Designing a nanobody against a Micrococcaceae peroxiredoxin

The target is a peroxiredoxin from Micrococcaceae, with this sequence: MVTGSSLPAPAAGQHAPAFALSNQYGELIESSAMGEDAFFLVFYPFAFSAVCGSELEELQKIHSEFTAQGVRILGISVDHKFALRTYAEQIHCGFDLLADFWPHGAVAKRYGAFNLESGAATRNTFLIQGERIIDSFSSPIHQARAITRYRQALELLK

The starting nanobody, numbered sequentially along its chain, is: QVKLEESGGGLVQAGGSLRLSCAASERTVLEGDMAWFRQAPGAEREFVAVIKGLRGRTYYADSVKGRFTISRDNAKVTVYLQMNNLKREDTAVYFCAVGRWGTRVREPEYIRYWGQGTQVTVSS

Backbone model:
Amino acid sequence: MVTGSSLPAPAAGQHAPAFALSNQYGELIESSAMGEDAFFLVFYPFAFSAVCGSELEELQKIHSEFTAQGVRILGISVDHKFALRTYAEQIHCGFDLLADFWPHGAVAKRYGAFNLESGAATRNTFLIQGERIIDSFSSPIHQARAITRYRQALELLK
Amino acid sequence: QVKLEESGGGLVQAGGSLRLSCAASERTVLEGDMAWFRQAPGAEREFVAVIKGLRGRTYYADSVKGRFTISRDNAKVTVYLQMNNLKREDTAVYFCAVGRWGTRVREPEYIRYWGQGTQVTVSS
């Protein structure tokens, strides 16, 4: 019986696994098309849970602080793009939410951010630039990741 | 609704220069990839140059590399195309374009917003 993630999460300094996923609008978002911008790749279990909603809303509120420093935010879950579109509208999320729907959780698995027992992504965040992991952090499934930890990660880019 | 307004086109002799401008109505375009495309009569729209993302890395079609420079003024929400050493082959309608960050904006189908176009004519 398989328990937990299928692969270890990539560590700081290691290559960031490539991805090509639809956002909530059906646009293909590709890691190879990111240019020199750094971005947070924010895994979360499912749309419409209270913890996920409050986390993403808080990130949206401070999104301009990140973009002012040349940093983007990408959310990623196993939900289908249609669910993510409704979700983004409901929580007023302006950044992309990527659908790791099919093959189910394939990108989450490559990032060591997939729980094989629940069939959902974990709460792992990766800061990525130039196809490398700059920083990573996580929280338990029932606990939001702290905004201060995101700001600490930003300091690594200075 | 995002509006893109190009200016600076016209008639110029081969070897000459022109500077195109594209003013955007919404600051949100600065979060995307801003590009120039061109279309000669009877041809498909082709990629010319792009300034990508918040850090502004630039990329050019091989046919214009070294002669054209894309730049951006964030305060004016304006992207520019400085075209030097113009050739007759550069004659086309030039379009300002905006695509979403993280997409293949070199391909027209990934462009969200198009300007109306401005004519550039290079005479011999």

No experiment stands behind the structures or binding outcomes described here; all are computed predictions.

Does G102->S, in the binder's CDR3, help or harm binding? Result: It is predicted to harm it greatly compared with the starting design, our reference. The glycine forms a backbone-to-backbone hydrogen bond with E30, on a target strand. With serine, no reliable bound arrangement emerges. Such a close approach may require glycine's lack of a side chain or its backbone flexibility.

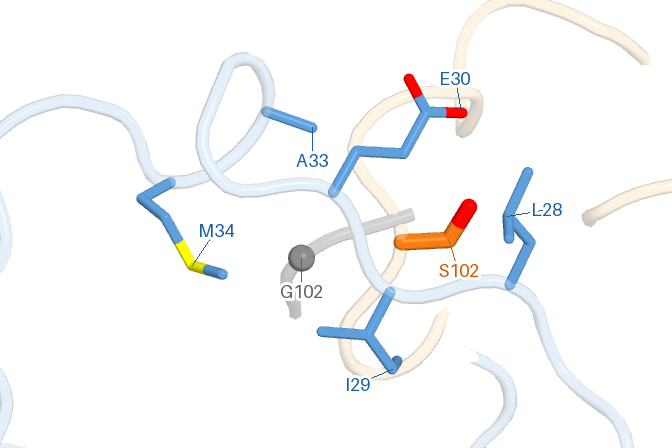
G102->S laid onto the reference's pose near target I29, E30 and A33, with the old side chain gray, the new one orange and target residues blue. The close-ups each come from a single predicted structure, whose polar contacts are dashed; the text goes by what most predictions agree on, which may be fewer bonds.

What does R55->N, in CDR2, do to binding? Result: It severely impairs predicted binding. The arginine lies against the target's acidic loop residues E36 and D37 and hydrogen-bonds there, while the asparagine design has no dependable pose. Arginine's reach and positive charge probably both suit this patch, so it stays.

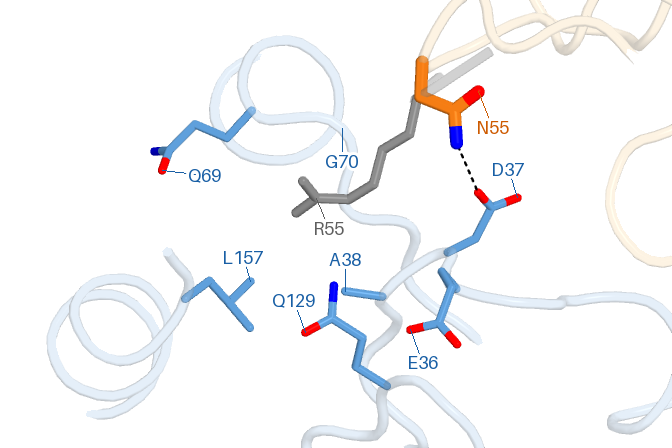
R55->N with target E36, D37, Q69 and G70.

Is the CDR3 mutation R104->Q worse for binding than the reference? Result: No, it is predicted to be better. Arginine forms a salt bridge with target E30. Glutamine gives that up but hydrogen-bonds to both E30 and S32, and rests against E30 and A33. Binder K52 and R57 also gain packing on target A33 and G35, respectively. A neutral amide that links two neighboring residues seems to fit better than the charge pair. This design becomes the reference.

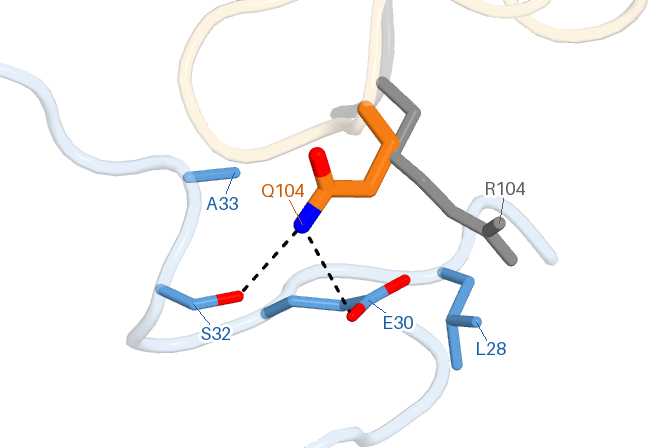
R104->Q with target L28, E30, S32 and A33.

Does T103->F, next door in CDR3, improve or worsen binding? Result: It worsens it sharply in the prediction. Threonine only grazes target L28, I29 and A33, and with phenylalanine the binder finds no convincing placement. Light contact need not mean spare room, and the ring may be too bulky here.

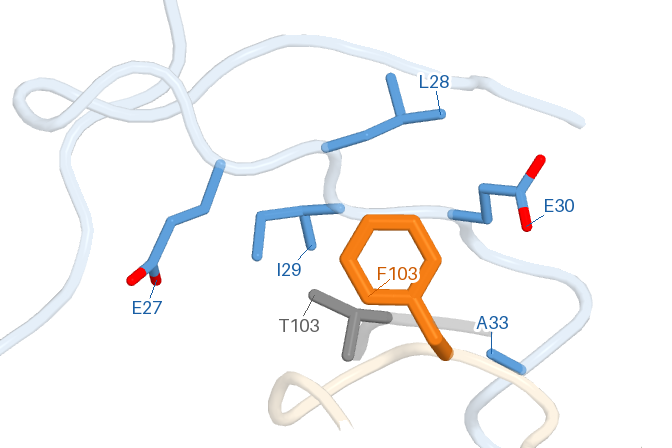
T103->F with target L28, I29, E30 and A33.

Does the smaller substitution T103->S help or harm? Result: It does substantial harm to modelled binding. Serine adds a hydrogen bond to the backbone of target L28, while binder R57 loses its packing on target G35. These contacts hardly explain so large a drop. Since a larger and a smaller residue both fare badly, threonine's branched shape may help hold the loop in place, and it is kept.

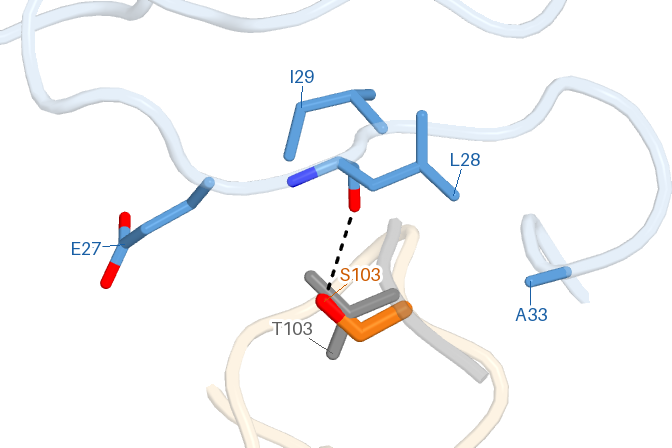
T103->S with target E27, L28, I29 and A33.

What does L54->R, in CDR2, do to binding? Result: It leaves predicted binding about unchanged. Leucine packs against target D37, T67, G70 and R72, with a backbone hydrogen bond to D37. Arginine keeps that bond and adds one to the backbone of T67, in a target helix, but packs only on G70. Binder R55 also loses the hydrogen bonds it makes in the reference to the backbone of target Q69 and G70. Gains and losses appear to cancel, and leucine stays.

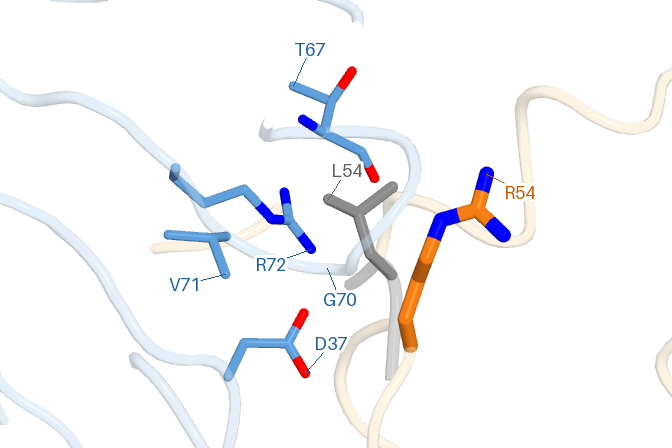
L54->R with target D37, T67, G70 and R72.

Is the G102->I design a worse binder than the reference? Result: Yes, it is predicted to be far worse. Where glycine bonds to the backbone of target E30, isoleucine yields no trustworthy complex. A branched hydrophobic side chain serves no better than serine, which suggests a problem of space or backbone shape.

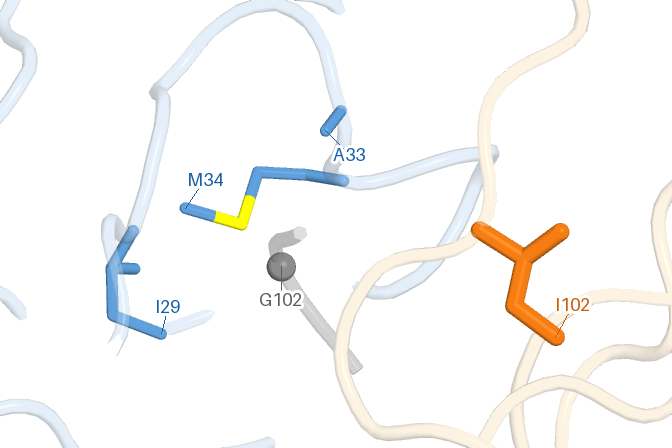
G102->I laid onto the reference's pose near target I29, A33 and M34.

Does L54->I improve or worsen binding? Result: It improves computed binding. Isoleucine preserves the backbone hydrogen bond to target D37 and the packing on T67, G70 and R72, though it no longer packs on D37. No new contact accounts for the gain. Branching closer to the backbone may steady CDR2 or fit this surface more neatly. The reference now carries I54 and Q104.

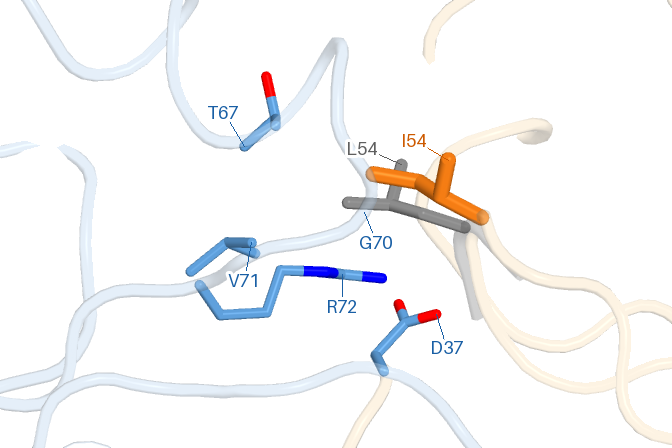
L54->I with target D37, T67, G70 and R72.

Does Q104->S help or harm? Result: It is expected to harm binding considerably. Glutamine hydrogen-bonds to target E30 and S32, whereas the serine design does not settle into a credible pose. Serine is polar too, but is probably too short to reach across, as both glutamine and arginine can.

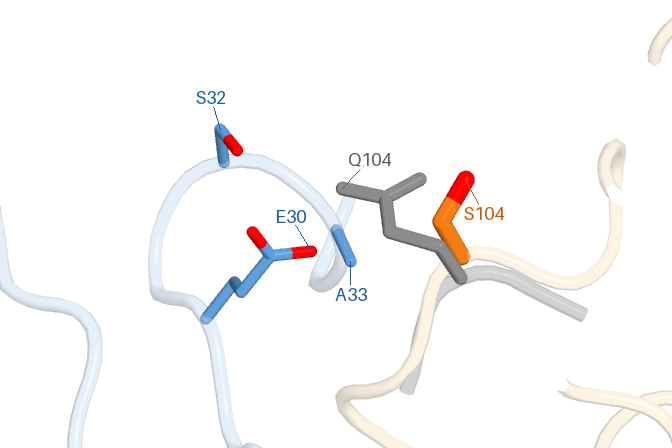
Q104->S with target E30, S32 and A33.

What does K52->R, in CDR2, do to binding? Result: It strongly impairs predicted binding. Lysine hydrogen-bonds to the backbone of target A33 and lies against A33 and G35. With arginine, the placement of the binder becomes uncertain. The charge is the same, so the broad guanidinium group likely fits poorly where lysine's compact tip meets the loop.

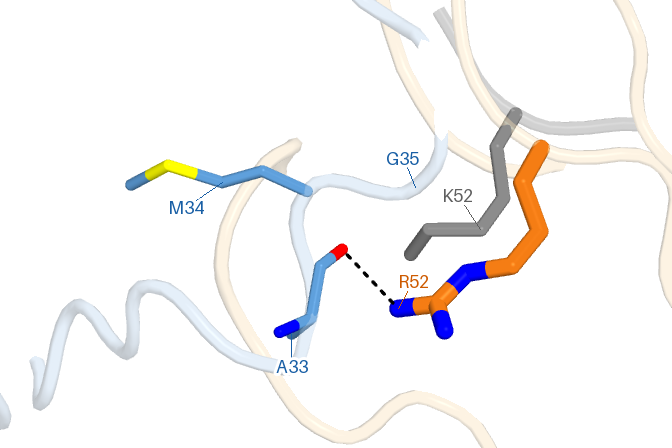
K52->R with target A33, M34 and G35.

Is the CDR1 mutation G32->D worse for binding than the reference? Result: No, it is modelled as better. Glycine has no steady contact with the target, and aspartate just brushes target R72. Binder R55 gains packing on target G70, while binder R100 loses its salt bridge to target E27 and moves near the like-charged R72. Binder Q104 stops packing on target A33. These mixed changes do not clearly explain the gain, though a negative charge may ease the crowding of positive ones around R72. D32 joins I54 and Q104 in the reference.

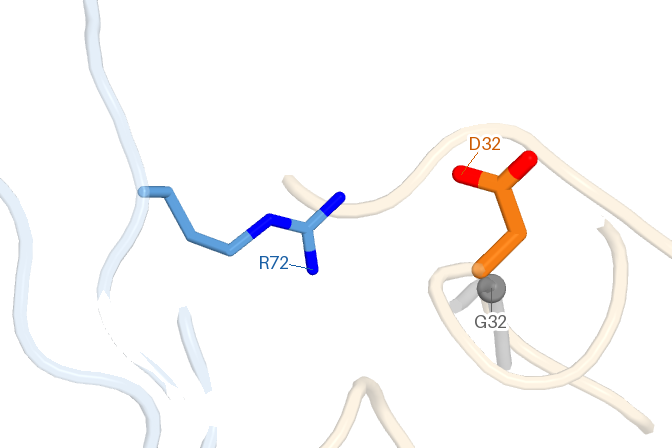
G32->D with target R72.

Does D32->I at that same binder position improve or worsen binding? Result: It worsens the prediction by a wide margin. Aspartate's light touch on target R72 gives way to a design with no well-defined pose. Glycine is tolerated here, so lost charge is unlikely to be the whole story; a bulky, branched hydrophobe may also distort CDR1.

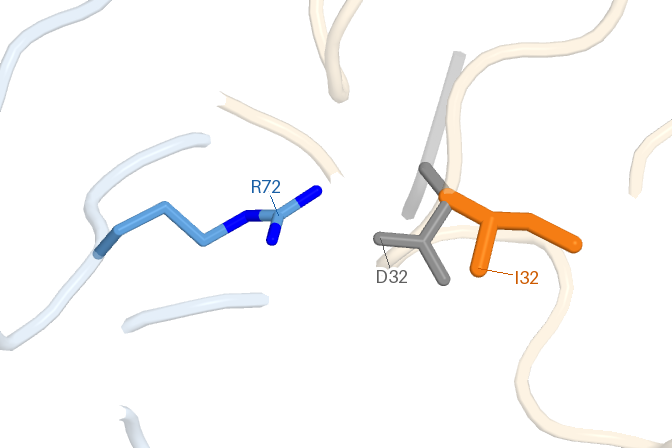
D32->I with target R72.

Does R55->W help or harm? Result: It harms predicted binding badly. In the reference, arginine packs on target E36, D37 and G70, has a backbone hydrogen bond to D37, and bonds to the backbone of Q69 and G70. Tryptophan retains only the packing and hydrogen bond at G70, and binder R57 comes away from target G35. A rigid, neutral ring seems unable to tie the acidic loop to the end of the helix as arginine does.

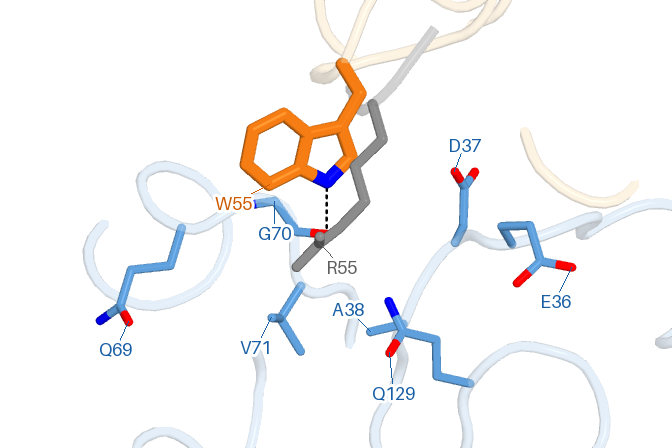
R55->W with target E36, D37, Q69 and G70.

What does I54->Y do to binding? Result: It greatly weakens modelled binding. Tyrosine still packs on target T67, G70 and R72, but the backbone hydrogen bond to D37 disappears. Binder R55 loses its own backbone bond and packing at D37, and binder K52 no longer packs on target A33. Binder W101 gains a hydrogen bond to D37, which apparently cannot compensate. The ring may push CDR2 off the target loop.

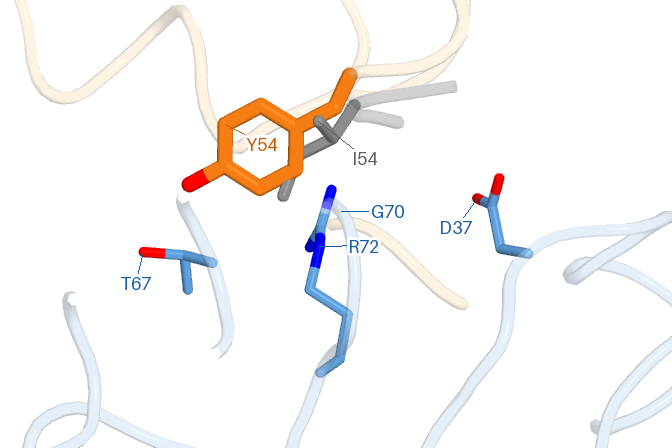
I54->Y with target D37, T67, G70 and R72.

Is the I54->L design, which restores the original leucine, worse than the reference? Result: Yes, it is predicted to be much worse. Leucine packs on the same three target residues but now lacks the backbone bond to D37. Binder K52 loses both its bond and its packing at target A33, and binder R55 leaves target E36. New hydrogen bonds from binder R100 to the backbone of target G94 and from binder W101 to D37 do not make up for this. The gap between leucine and isoleucine is wider than before, perhaps because the binder now carries D32: a mutation's effect can depend on its background.

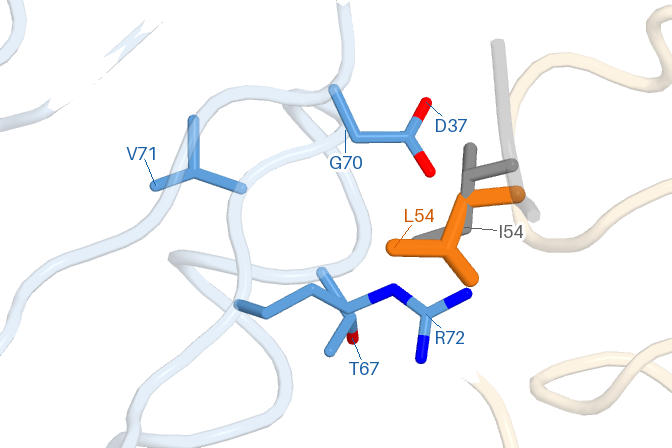
I54->L with target D37, T67, G70 and R72.

Does R57->L, in CDR2, improve or worsen binding? Result: It worsens computed binding markedly. Arginine lies along target G35 and E36, while leucine makes only glancing contact with D37. The loss spreads to binder K52, which stops packing on target A33, I54, which loses its backbone bond to D37, and R55, which leaves E36. Binder W101 again gains a bond to D37. A long, positive side chain beside this acidic loop probably helps seat all of CDR2.

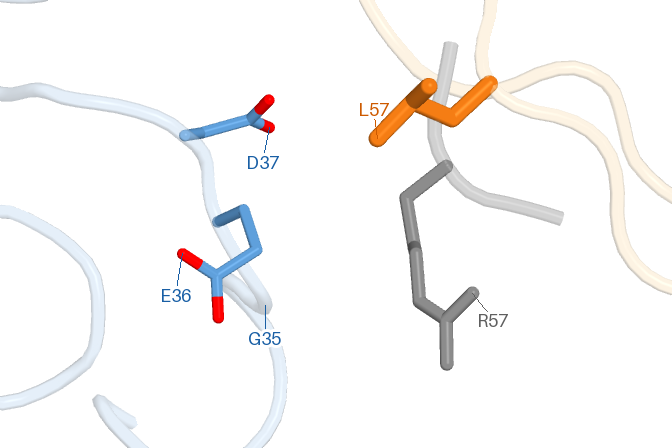
R57->L with target G35, E36 and D37.

Does R55->Y help or harm? Result: It is predicted to do serious harm. Of arginine's network, tyrosine keeps only the packing on target D37. Binder K52 loses its packing on target A33 and binder I54 its backbone bond to D37. Binder W101 bonds to D37 and binder R100 moves clear of target R72, but neither rescues the design. Like asparagine and tryptophan, tyrosine lacks the charge and flexible reach that this site seems to need.

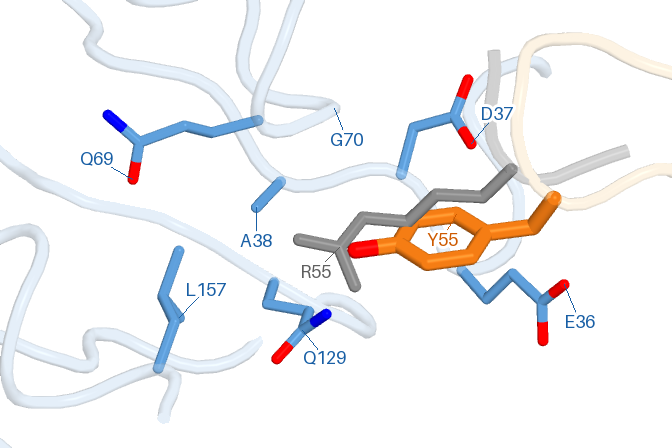
R55->Y with target E36, D37, Q69 and G70.

What does G102->L do to binding? Result: It drastically impairs predicted binding. Glycine pairs its backbone with target E30, and leucine, like serine and isoleucine, leaves no believable bound structure. Whether small or large, polar or greasy, each side chain tried here seems incompatible with that close approach.

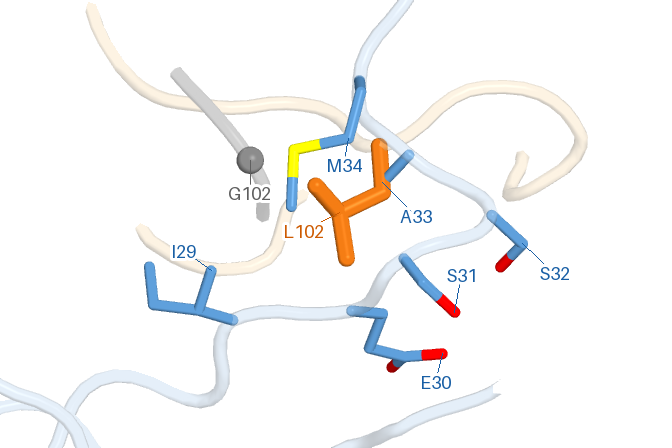
G102->L laid onto the reference's pose near target I29, E30, A33 and M34.

The best design overall carries G32->D, L54->I and R104->Q. It is predicted to bind far better than the start, with a confidently modelled interface. Its sequence is: QVKLEESGGGLVQAGGSLRLSCAASERTVLEDDMAWFRQAPGAEREFVAVIKGIRGRTYYADSVKGRFTISRDNAKVTVYLQMNNLKREDTAVYFCAVGRWGTQVREPEYIRYWGQGTQVTVSS

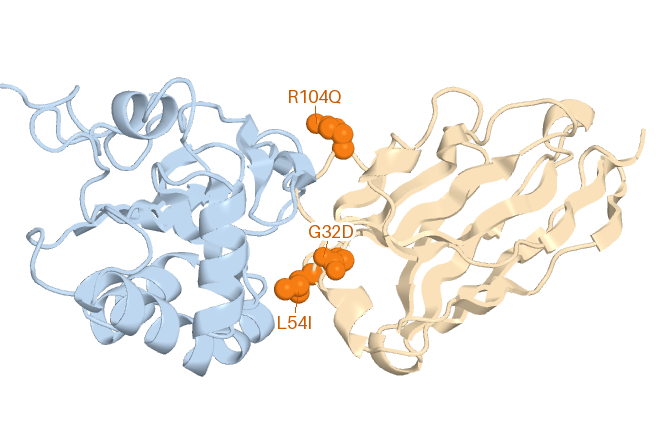
The whole final complex, with the target pale blue, the binder pale orange and the side chains that differ from the start as orange spheres.

What does this target want from a binder? The predictions favor a CDR2 that hugs the target loop from A33 to D37 and reaches toward T67, G70 and R72. That calls for lysine at binder position 52, a compact branched hydrophobe at 54, preferably isoleucine, and long, positive arginines at 55 and 57. In CDR1, they favor aspartate at 32, near target R72.

In CDR3, they favor glycine at 102 for backbone pairing with target E30, threonine at 103, and glutamine at 104 to link target E30 and S32. Binder W101 also carries much of the modelled interface, packing on target M34, D37, F39, R72 and L74, while binder R100 and R112 form salt bridges with target D96 and E27, respectively. Those three positions are not varied here, so their importance is inferred from contacts alone.

The predictions disfavor side chains at binder position 102, aromatic rings at 54, 55 and 103, a bulky hydrophobe at 32, and shorter residues at 55, 57 and 104. Even the conservative K52->R and T103->S are costly, and a new hydrogen bond appears to be worth little if it comes with a looser hold on the target loop.